# Tuning a minibinder against an NLRP1b-like protein

A glutamate near the end of the target's chain sits in a helix beside exposed leucine and tyrosine side chains, offering a binder both a charge and an oily surface. The target is NACHT, LRR and PYD domains-containing protein 1b allele 3-like from Myripristis murdjan, possibly just one domain of it.

Target sequence: MSGDRHFVDKYRDALIQKVSLVEPVMGELLNRFVIDQEGYNRVMAQRTNQEKMKELYAGPLNACGPDEKDTFYHILNQLEPYLILELKSTK

Starting minibinder, 86 residues: SRRRRLTREEMIEEMREKFRGMVEHFEELVEELGEEEAENILYGAKDYVFYRFMRELGITDEEEQDRLQREFYEVFEEVVEEVLGR

Co-folded model of the target and the binder:
């Protein structure tokens, strides 16, 4: 059931729409080995922030387990703390 | 095709609901980050949601934004008092 979904999966549509610092997020994901260079290149080839975020979820992140998703959450919380607080608050 | 035009009262109530949700999470932020950083995040988020709300409503006039911001800051302080027992 959906009650066990990771935060980044639960709020996927909102994160796709609202994350603005996509390039810094992708750099940290690469630096922390959540994604590899090929995945990074594929995502960054997309034109808009929304398209990049969609490609991140459809490609590299789709293969990630909970530990990688925790790292992604912490990167988002570091770079986009206000967005993360707002999303936690909307229930 | 965003939203229908909101009245001033509707804008205030929508912002109050957002502020309440955020302020209700303050103690969790304190547990995660400590009180000082939690306050920084909460007060920064106050401004963040205000400016995104202005963009969603298409309100671009700086003078109008300034007036609404002052009003919304008063609402935020009311919520802080209600939720945190100022």
């Amino acid at each position: 059931m959906s009650g066990d979904r990771h935060f980044v999966d639960k709020y996927r549509d909102a994160l796709i729409q609202k994350v603005s610092l996509v390039e810094p997020v992708m750099g940290e994901l690469l630096n922390r080995f959540v994604i590899d260079q090929e995945g990074y290149n594929r995502v960054m080839a997309q034109r808009t922030n929304q398209e990049k975020m969609k490609e991140l979820y459809a490609g590299p992140l789709n293969a990630c387990g909970p530990d990688e998703k925790d790292t992604f959450y912490h990167i988002l919380n570091q770079l986009e703390p206000y967005l993360i607080l707002e999303l936690k608050s909307t229930k | 095709s965003r939203r229908r035009r909101l009245t001033r009262e509707e804008m205030i109530e929508e912002m109050r609901e957002k502020f309440r949700g955020m302020v209700e999470h303050f103690e969790e932020l304190v547990e995660e980050l400590g009180e000082e950083e939690a306050e920084n995040i909460l007060y920064g988020a106050k401004d963040y949601v205000f400016y995104r709300f202005m963009r969603e409503l298409g309100i671009t006039d700086e003078e109008e934004q300034d007036r609404l911001q002052r009003e919304f800051y008063e609402v935020f302080e009311e919520v802080v008092e209600e939720v945190l027992g100022r």

All structures and outcomes here are computed predictions, and real binding may differ.

That glutamate, target E86, starts out in salt bridges with binder K18 and R52. The binder's first helix lies along target L85, K88 and S89, while its second covers P81, Y82 and L83. Every substitution is made in the binder, and each mutant is compared with the parent, the best design so far.

## 1. M22H+H25Y

Problem: What happens when M22H+H25Y changes two successive turns of the first helix?

Solution: The pair is expected to reduce affinity, so the parent stays. H22 keeps methionine's contact with target L85, touches E86 and hydrogen-bonds to S89, while Y25 trades S89 for L85. However, binder K18 and V49 lose target E86, and G21 loses its backbone hydrogen bond to S89. These losses may outweigh the gains.

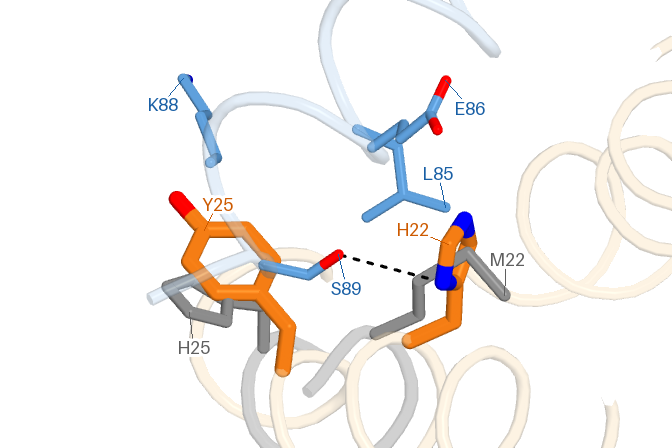
M22H+H25Y beside target L85, E86, K88 and S89, with old side chains gray, new ones orange and target residues blue. The close-ups each come from a single predicted structure, whose polar contacts are dashed; the text goes by what most predictions agree on, which may be fewer bonds.

## 2. K18R+E28K+L29M

Problem: How does the first helix take K18R+E28K+L29M?

Solution: A large drop in affinity is expected, and the mutant has no reliable placement on the target. In the parent, binder K18 pairs with target E86, L29 rests on L85, and E28 only grazes K88. Lysine at 28 might repel target K88, but no single substitution can be blamed.

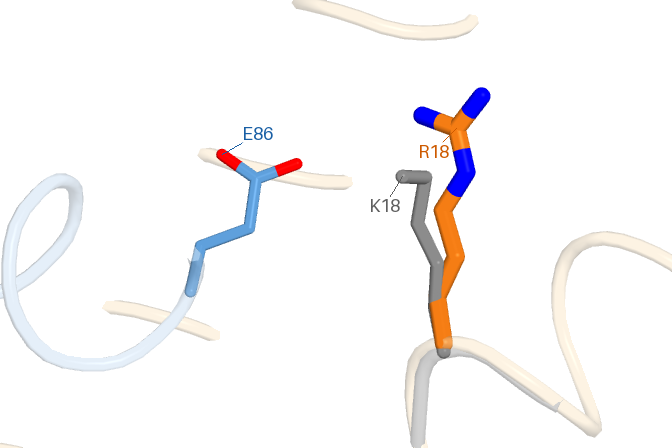
K18R near target E86, with the mutant superimposed on the parent's pose.

## 3. E32Q

Problem: Does E32Q, which removes a charge but keeps the shape, matter?

Solution: It is expected to reduce affinity sharply, and the bound arrangement becomes uncertain. Binder E32 has only marginal contact with target K88, too little to explain such a loss. Attraction between their opposite charges, which can act without close packing, may be what glutamine lacks.

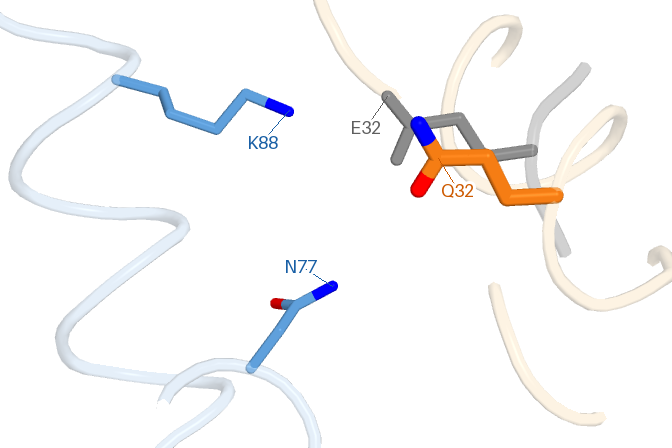
E32Q with target N77 and K88.

## 4. K18Q+E32M+A45G

Problem: What follows from K18Q+E32M+A45G, spread over two helices?

Solution: Affinity is expected to fall steeply, with no dependable model of the complex. The mutant removes the charges facing target E86 and K88, along with the methyl group that binder A45 sets against target Y82. Glycine also tends to weaken helices. Any of these could contribute.

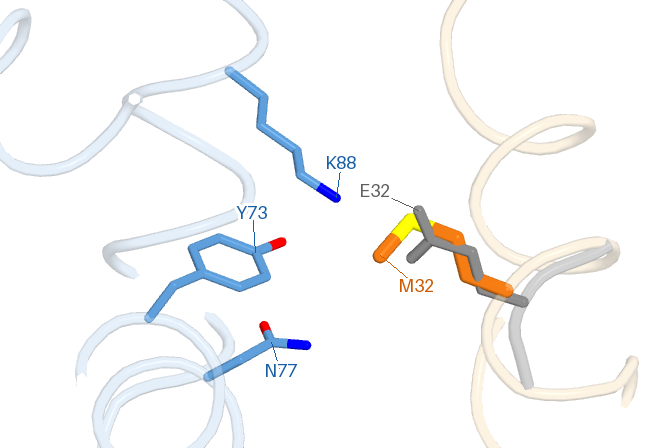
E32M overlaid on the parent's pose, near target Y73, N77 and K88.

## 5. E32R+Y48W

Problem: How does E32R+Y48W, a charge reversal plus a larger ring, compare?

Solution: Much lower affinity is expected, and the mutant cannot be positioned with confidence. Arginine would bring a positive charge near target K88, and tryptophan might crowd Y82 and L83, where binder Y48 lies. Losing E32 is already costly alone, so this says little about tryptophan.

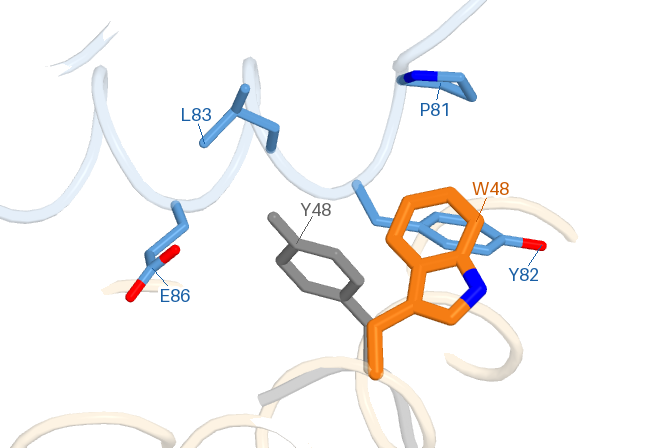
Y48W placed in the parent's pose, with target P81, Y82, L83 and E86.

## 6. G21Y

Problem: What does G21Y do by giving a first-helix glycine a side chain?

Solution: This substitution is expected to reduce affinity greatly and leaves the binding mode unresolved. Binder G21 comes close enough to target S89 for a backbone hydrogen bond. A bulky, rigid ring probably does not fit so near the end of the target's helix.

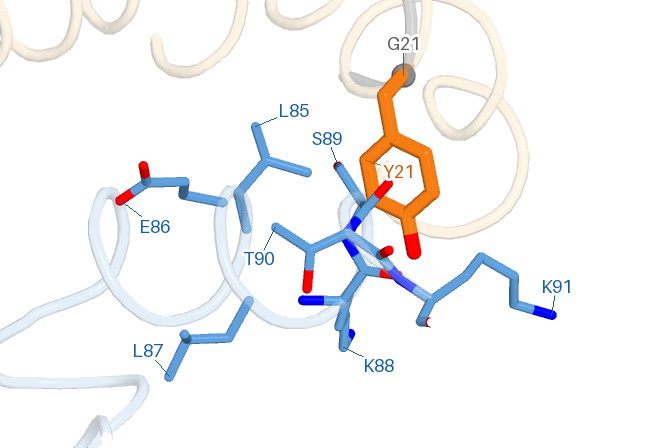
G21Y superimposed on the parent's pose, beside target L85 through K91.

## 7. N40Q+Y48F

Problem: What comes of N40Q+Y48F, two conservative changes in the second helix?

Solution: The expected result is a severe loss of affinity, without a trustworthy bound structure. Binder N40 only brushes target Y82, whereas Y48 lies against Y82 and L83. Either the missing hydroxyl or the longer amide could matter; the parent's contacts do not settle which.

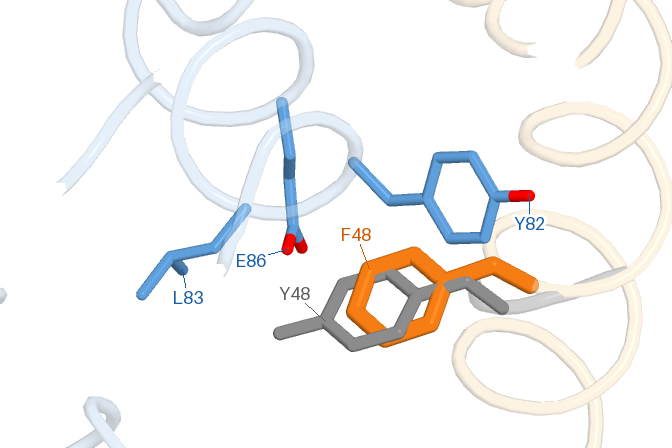
Y48F with target Y82, L83 and E86.

## 8. H25Y

Problem: How does H25Y fare on its own?

Solution: It is expected to enhance affinity, and this mutant becomes the parent. Histidine touches target K88 and S89; tyrosine covers L85 and K88. Binder I41 also gains L85, although G21 loses its hydrogen bond to S89. The larger ring plausibly buries more of the leucine and the lysine's hydrocarbon stem. This points to M22H as the liability in mutant 1.

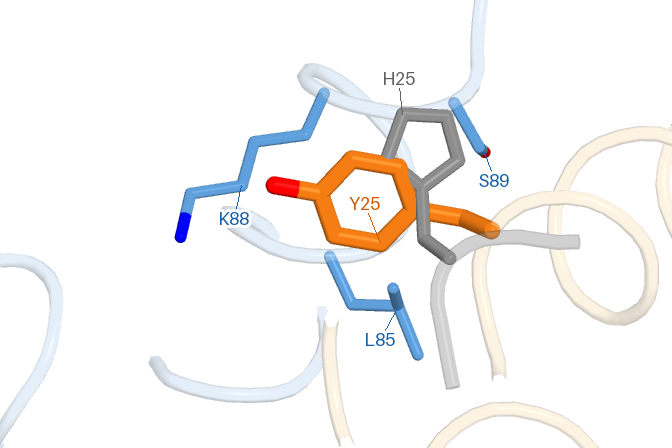
H25Y with target L85, K88 and S89.

## 9. Y25R

Problem: What happens when Y25R puts a long, charged side chain at the same position?

Solution: Expected affinity plunges, and no convincing complex emerges. Arginine gives up the aromatic ring lying on target L85 and K88, and would put a positive charge beside that lysine. Both effects could disfavor binding.

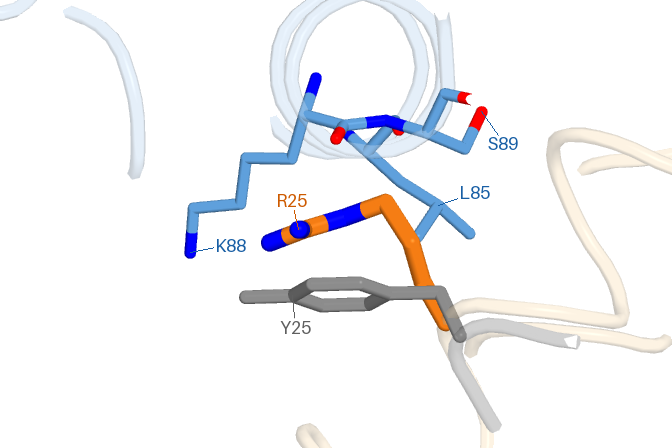
Y25R laid over the parent's pose, with target L85, K88 and S89.

## 10. L29M+I41M

Problem: What is the effect of replacing two branched side chains through L29M+I41M?

Solution: The two methionines are expected to reduce affinity. M29 still meets target L85, M41 still meets P81, Y82 and L85, and binder Y25 even gains S89, so the contacts do not explain the decline. Flexible methionines may simply cost more to hold in place.

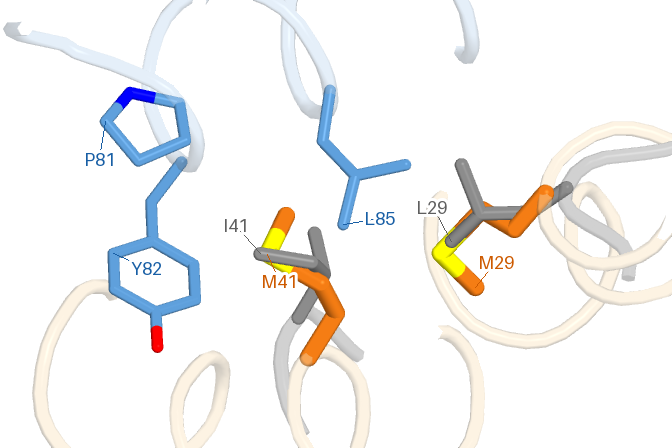
L29M+I41M with target P81, Y82 and L85.

## 11. K18Y

Problem: How does the binder respond to K18Y in its first helix?

Solution: The substitution is expected to reduce affinity substantially. Binder K18 both lies against target E86 and forms a salt bridge with it. Tyrosine preserves the touch but loses the ion pair, suggesting that the charge is what counts here.

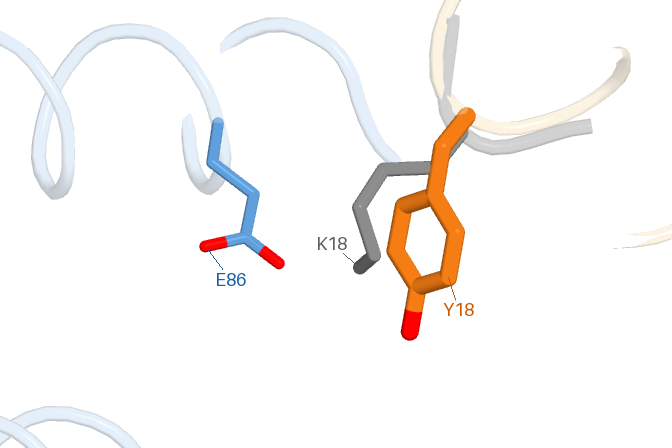
K18Y with target E86.

## 12. Y25F+I41M+L42I

Problem: Where does Y25F+I41M+L42I, with three nonpolar replacements, leave the design?

Solution: Far weaker binding is expected. F25 retains target L85 and K88 and adds S89, but M41 keeps only P81 and Y82, losing L85. Position 42 remains at the fringe of L85, and binder V49 loses target E86. The second helix may sit less snugly, though the substitutions cannot be judged separately.

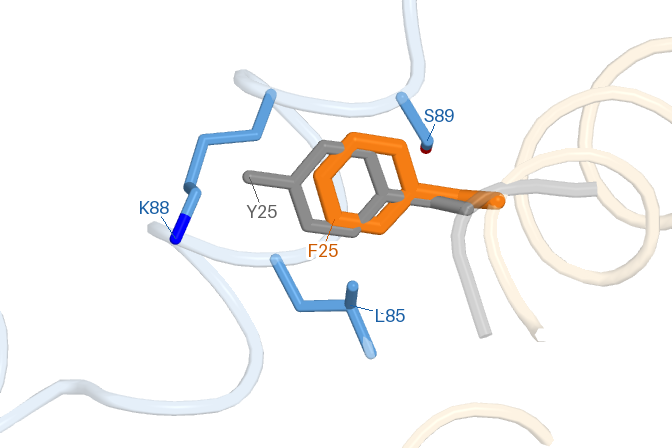
Y25F with target L85, K88 and S89.

## 13. R8E+G21N+Y73F

Problem: What does R8E+G21N+Y73F do across the first and third helices?

Solution: Together these are expected to enhance affinity, and all three pass into the new parent. N21 rests on target S89, which glycine by now hardly reaches, and binder Y25 gains S89 too. A small polar side chain may fit where tyrosine seemingly cannot. Binder positions 8 and 73 make no lasting target contact before or after, but could contribute indirectly.

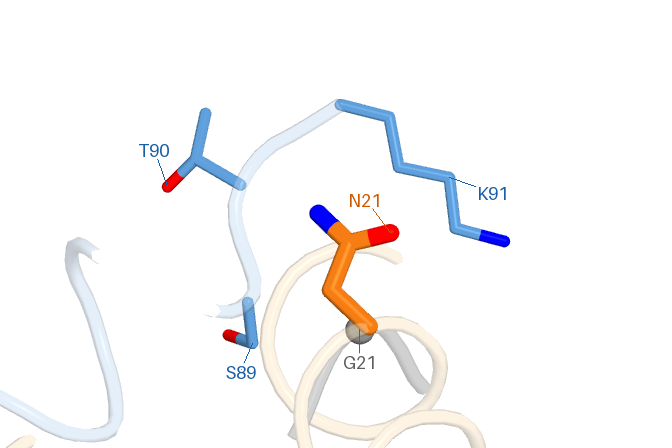
G21N with target S89, T90 and K91.

## 14. R2N+L33E

Problem: How does R2N+L33E, in the opening loop and first helix, affect the design?

Solution: Higher affinity is expected, so both substitutions are carried forward. Binder L33 has no persistent partner on the target, whereas E33 hydrogen-bonds to target N77. Binder I41 loses target Y82, and position 2 stays out of steady contact. The new hydrogen bond is a plausible cause, although L33E is not tested alone.

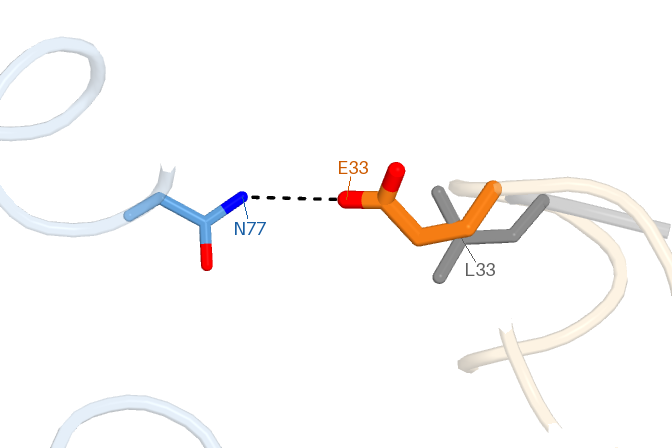
L33E with target N77.

## 15. M22I+I41V+R52K

Problem: What results from M22I+I41V+R52K, which keeps each residue's chemical class?

Solution: The combination is expected to reduce affinity heavily. I22 holds target L85 but loses methionine's contact with E86, while V41 keeps P81 and L85. K52 still pairs with target E86 and remains near the like-charged target K18, though it no longer packs against that lysine as arginine does. Binder K18 loses its salt bridge to E86, and V49 loses E86 too. The thinner network around this glutamate probably matters.

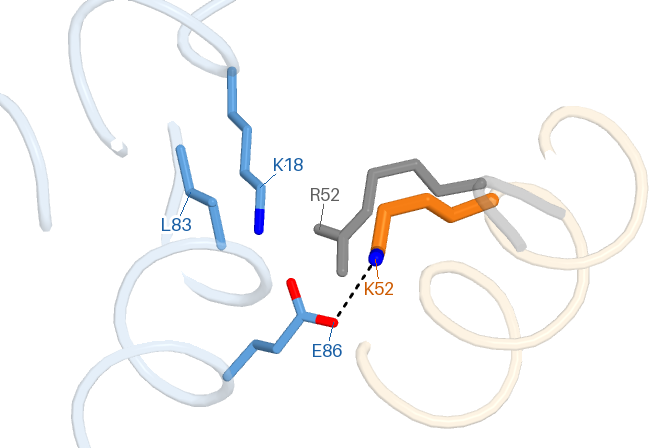
R52K with target K18, L83 and E86.

## 16. L42F+V49A

Problem: What happens when L42F+V49A enlarges one second-helix side chain and trims another?

Solution: A major loss of affinity is expected. F42, like leucine, scarcely reaches target L85, and A49 loses valine's contact with E86. Binder I41 regains target Y82, but M22 loses both L85 and E86. Either substitution may disturb how the two helices meet the target.

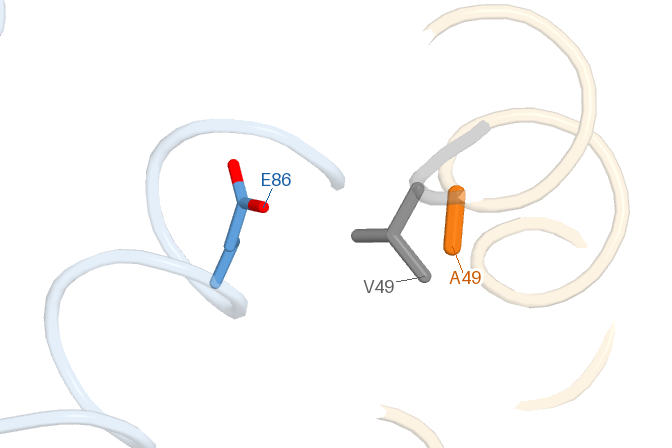
V49A with target E86.

## 17. E17R

Problem: Does E17R, a charge reversal in the first helix, make a difference?

Solution: Affinity is expected to stay about the same, and the parent is retained. Neither side chain has a stable contact with the target, which probably explains the indifference to charge.

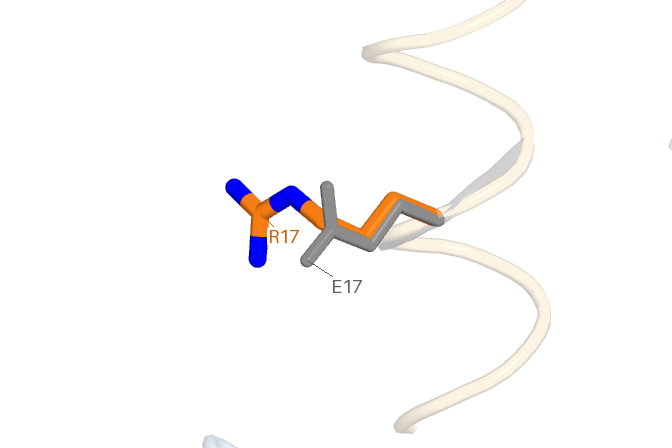
E17R, with no target residue near enough to be drawn.

## The resulting design

The best design is mutant 14, which carries R2N+R8E+G21N+H25Y+L33E+Y73F. It is expected to bind far more strongly than the starting design, and its interface is predicted with confidence.

Final sequence: SNRRRLTEEEMIEEMREKFRNMVEYFEELVEEEGEEEAENILYGAKDYVFYRFMRELGITDEEEQDRLQREFFEVFEEVVEEVLGR

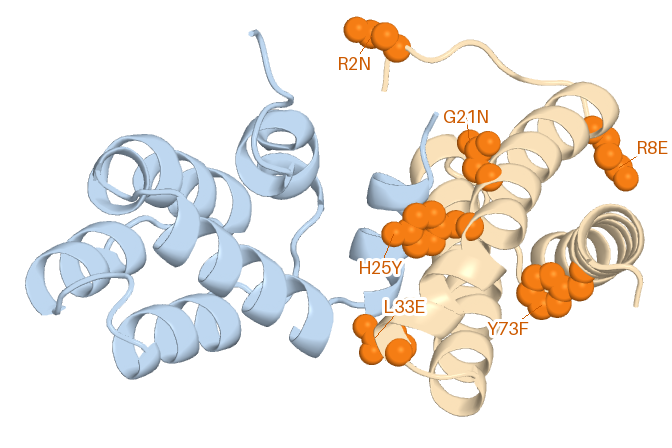
The whole final complex, with the target pale blue, the binder pale orange and side chains that differ from the start as orange spheres.

## What this target wants

Around target E86, the predictions favor positive partners at binder K18 and R52, flanked by nonpolar M22 and V49. Target L85 calls for a hydrophobic cover, supplied by binder M22, L29, I41 and especially the aromatic ring of Y25. Along the second helix, binder I41 meets target P81, small A45 meets Y82, and Y48 spans Y82 and L83.

At the rim, the predictions favor polar and acidic residues. In the final model, binder E32 and E24 form salt bridges with target K88 and K91, E33 hydrogen-bonds to N77, and N21 rests on S89.

The clearest things to avoid, each tested alone, are neutralizing binder E32, replacing binder K18 or G21 with tyrosine, and putting arginine at 25. Histidine at 22 also looks unfavorable. Evidence for the other packing positions comes from combined substitutions, but it advises caution, since even conservative swaps there accompany lower predicted affinity.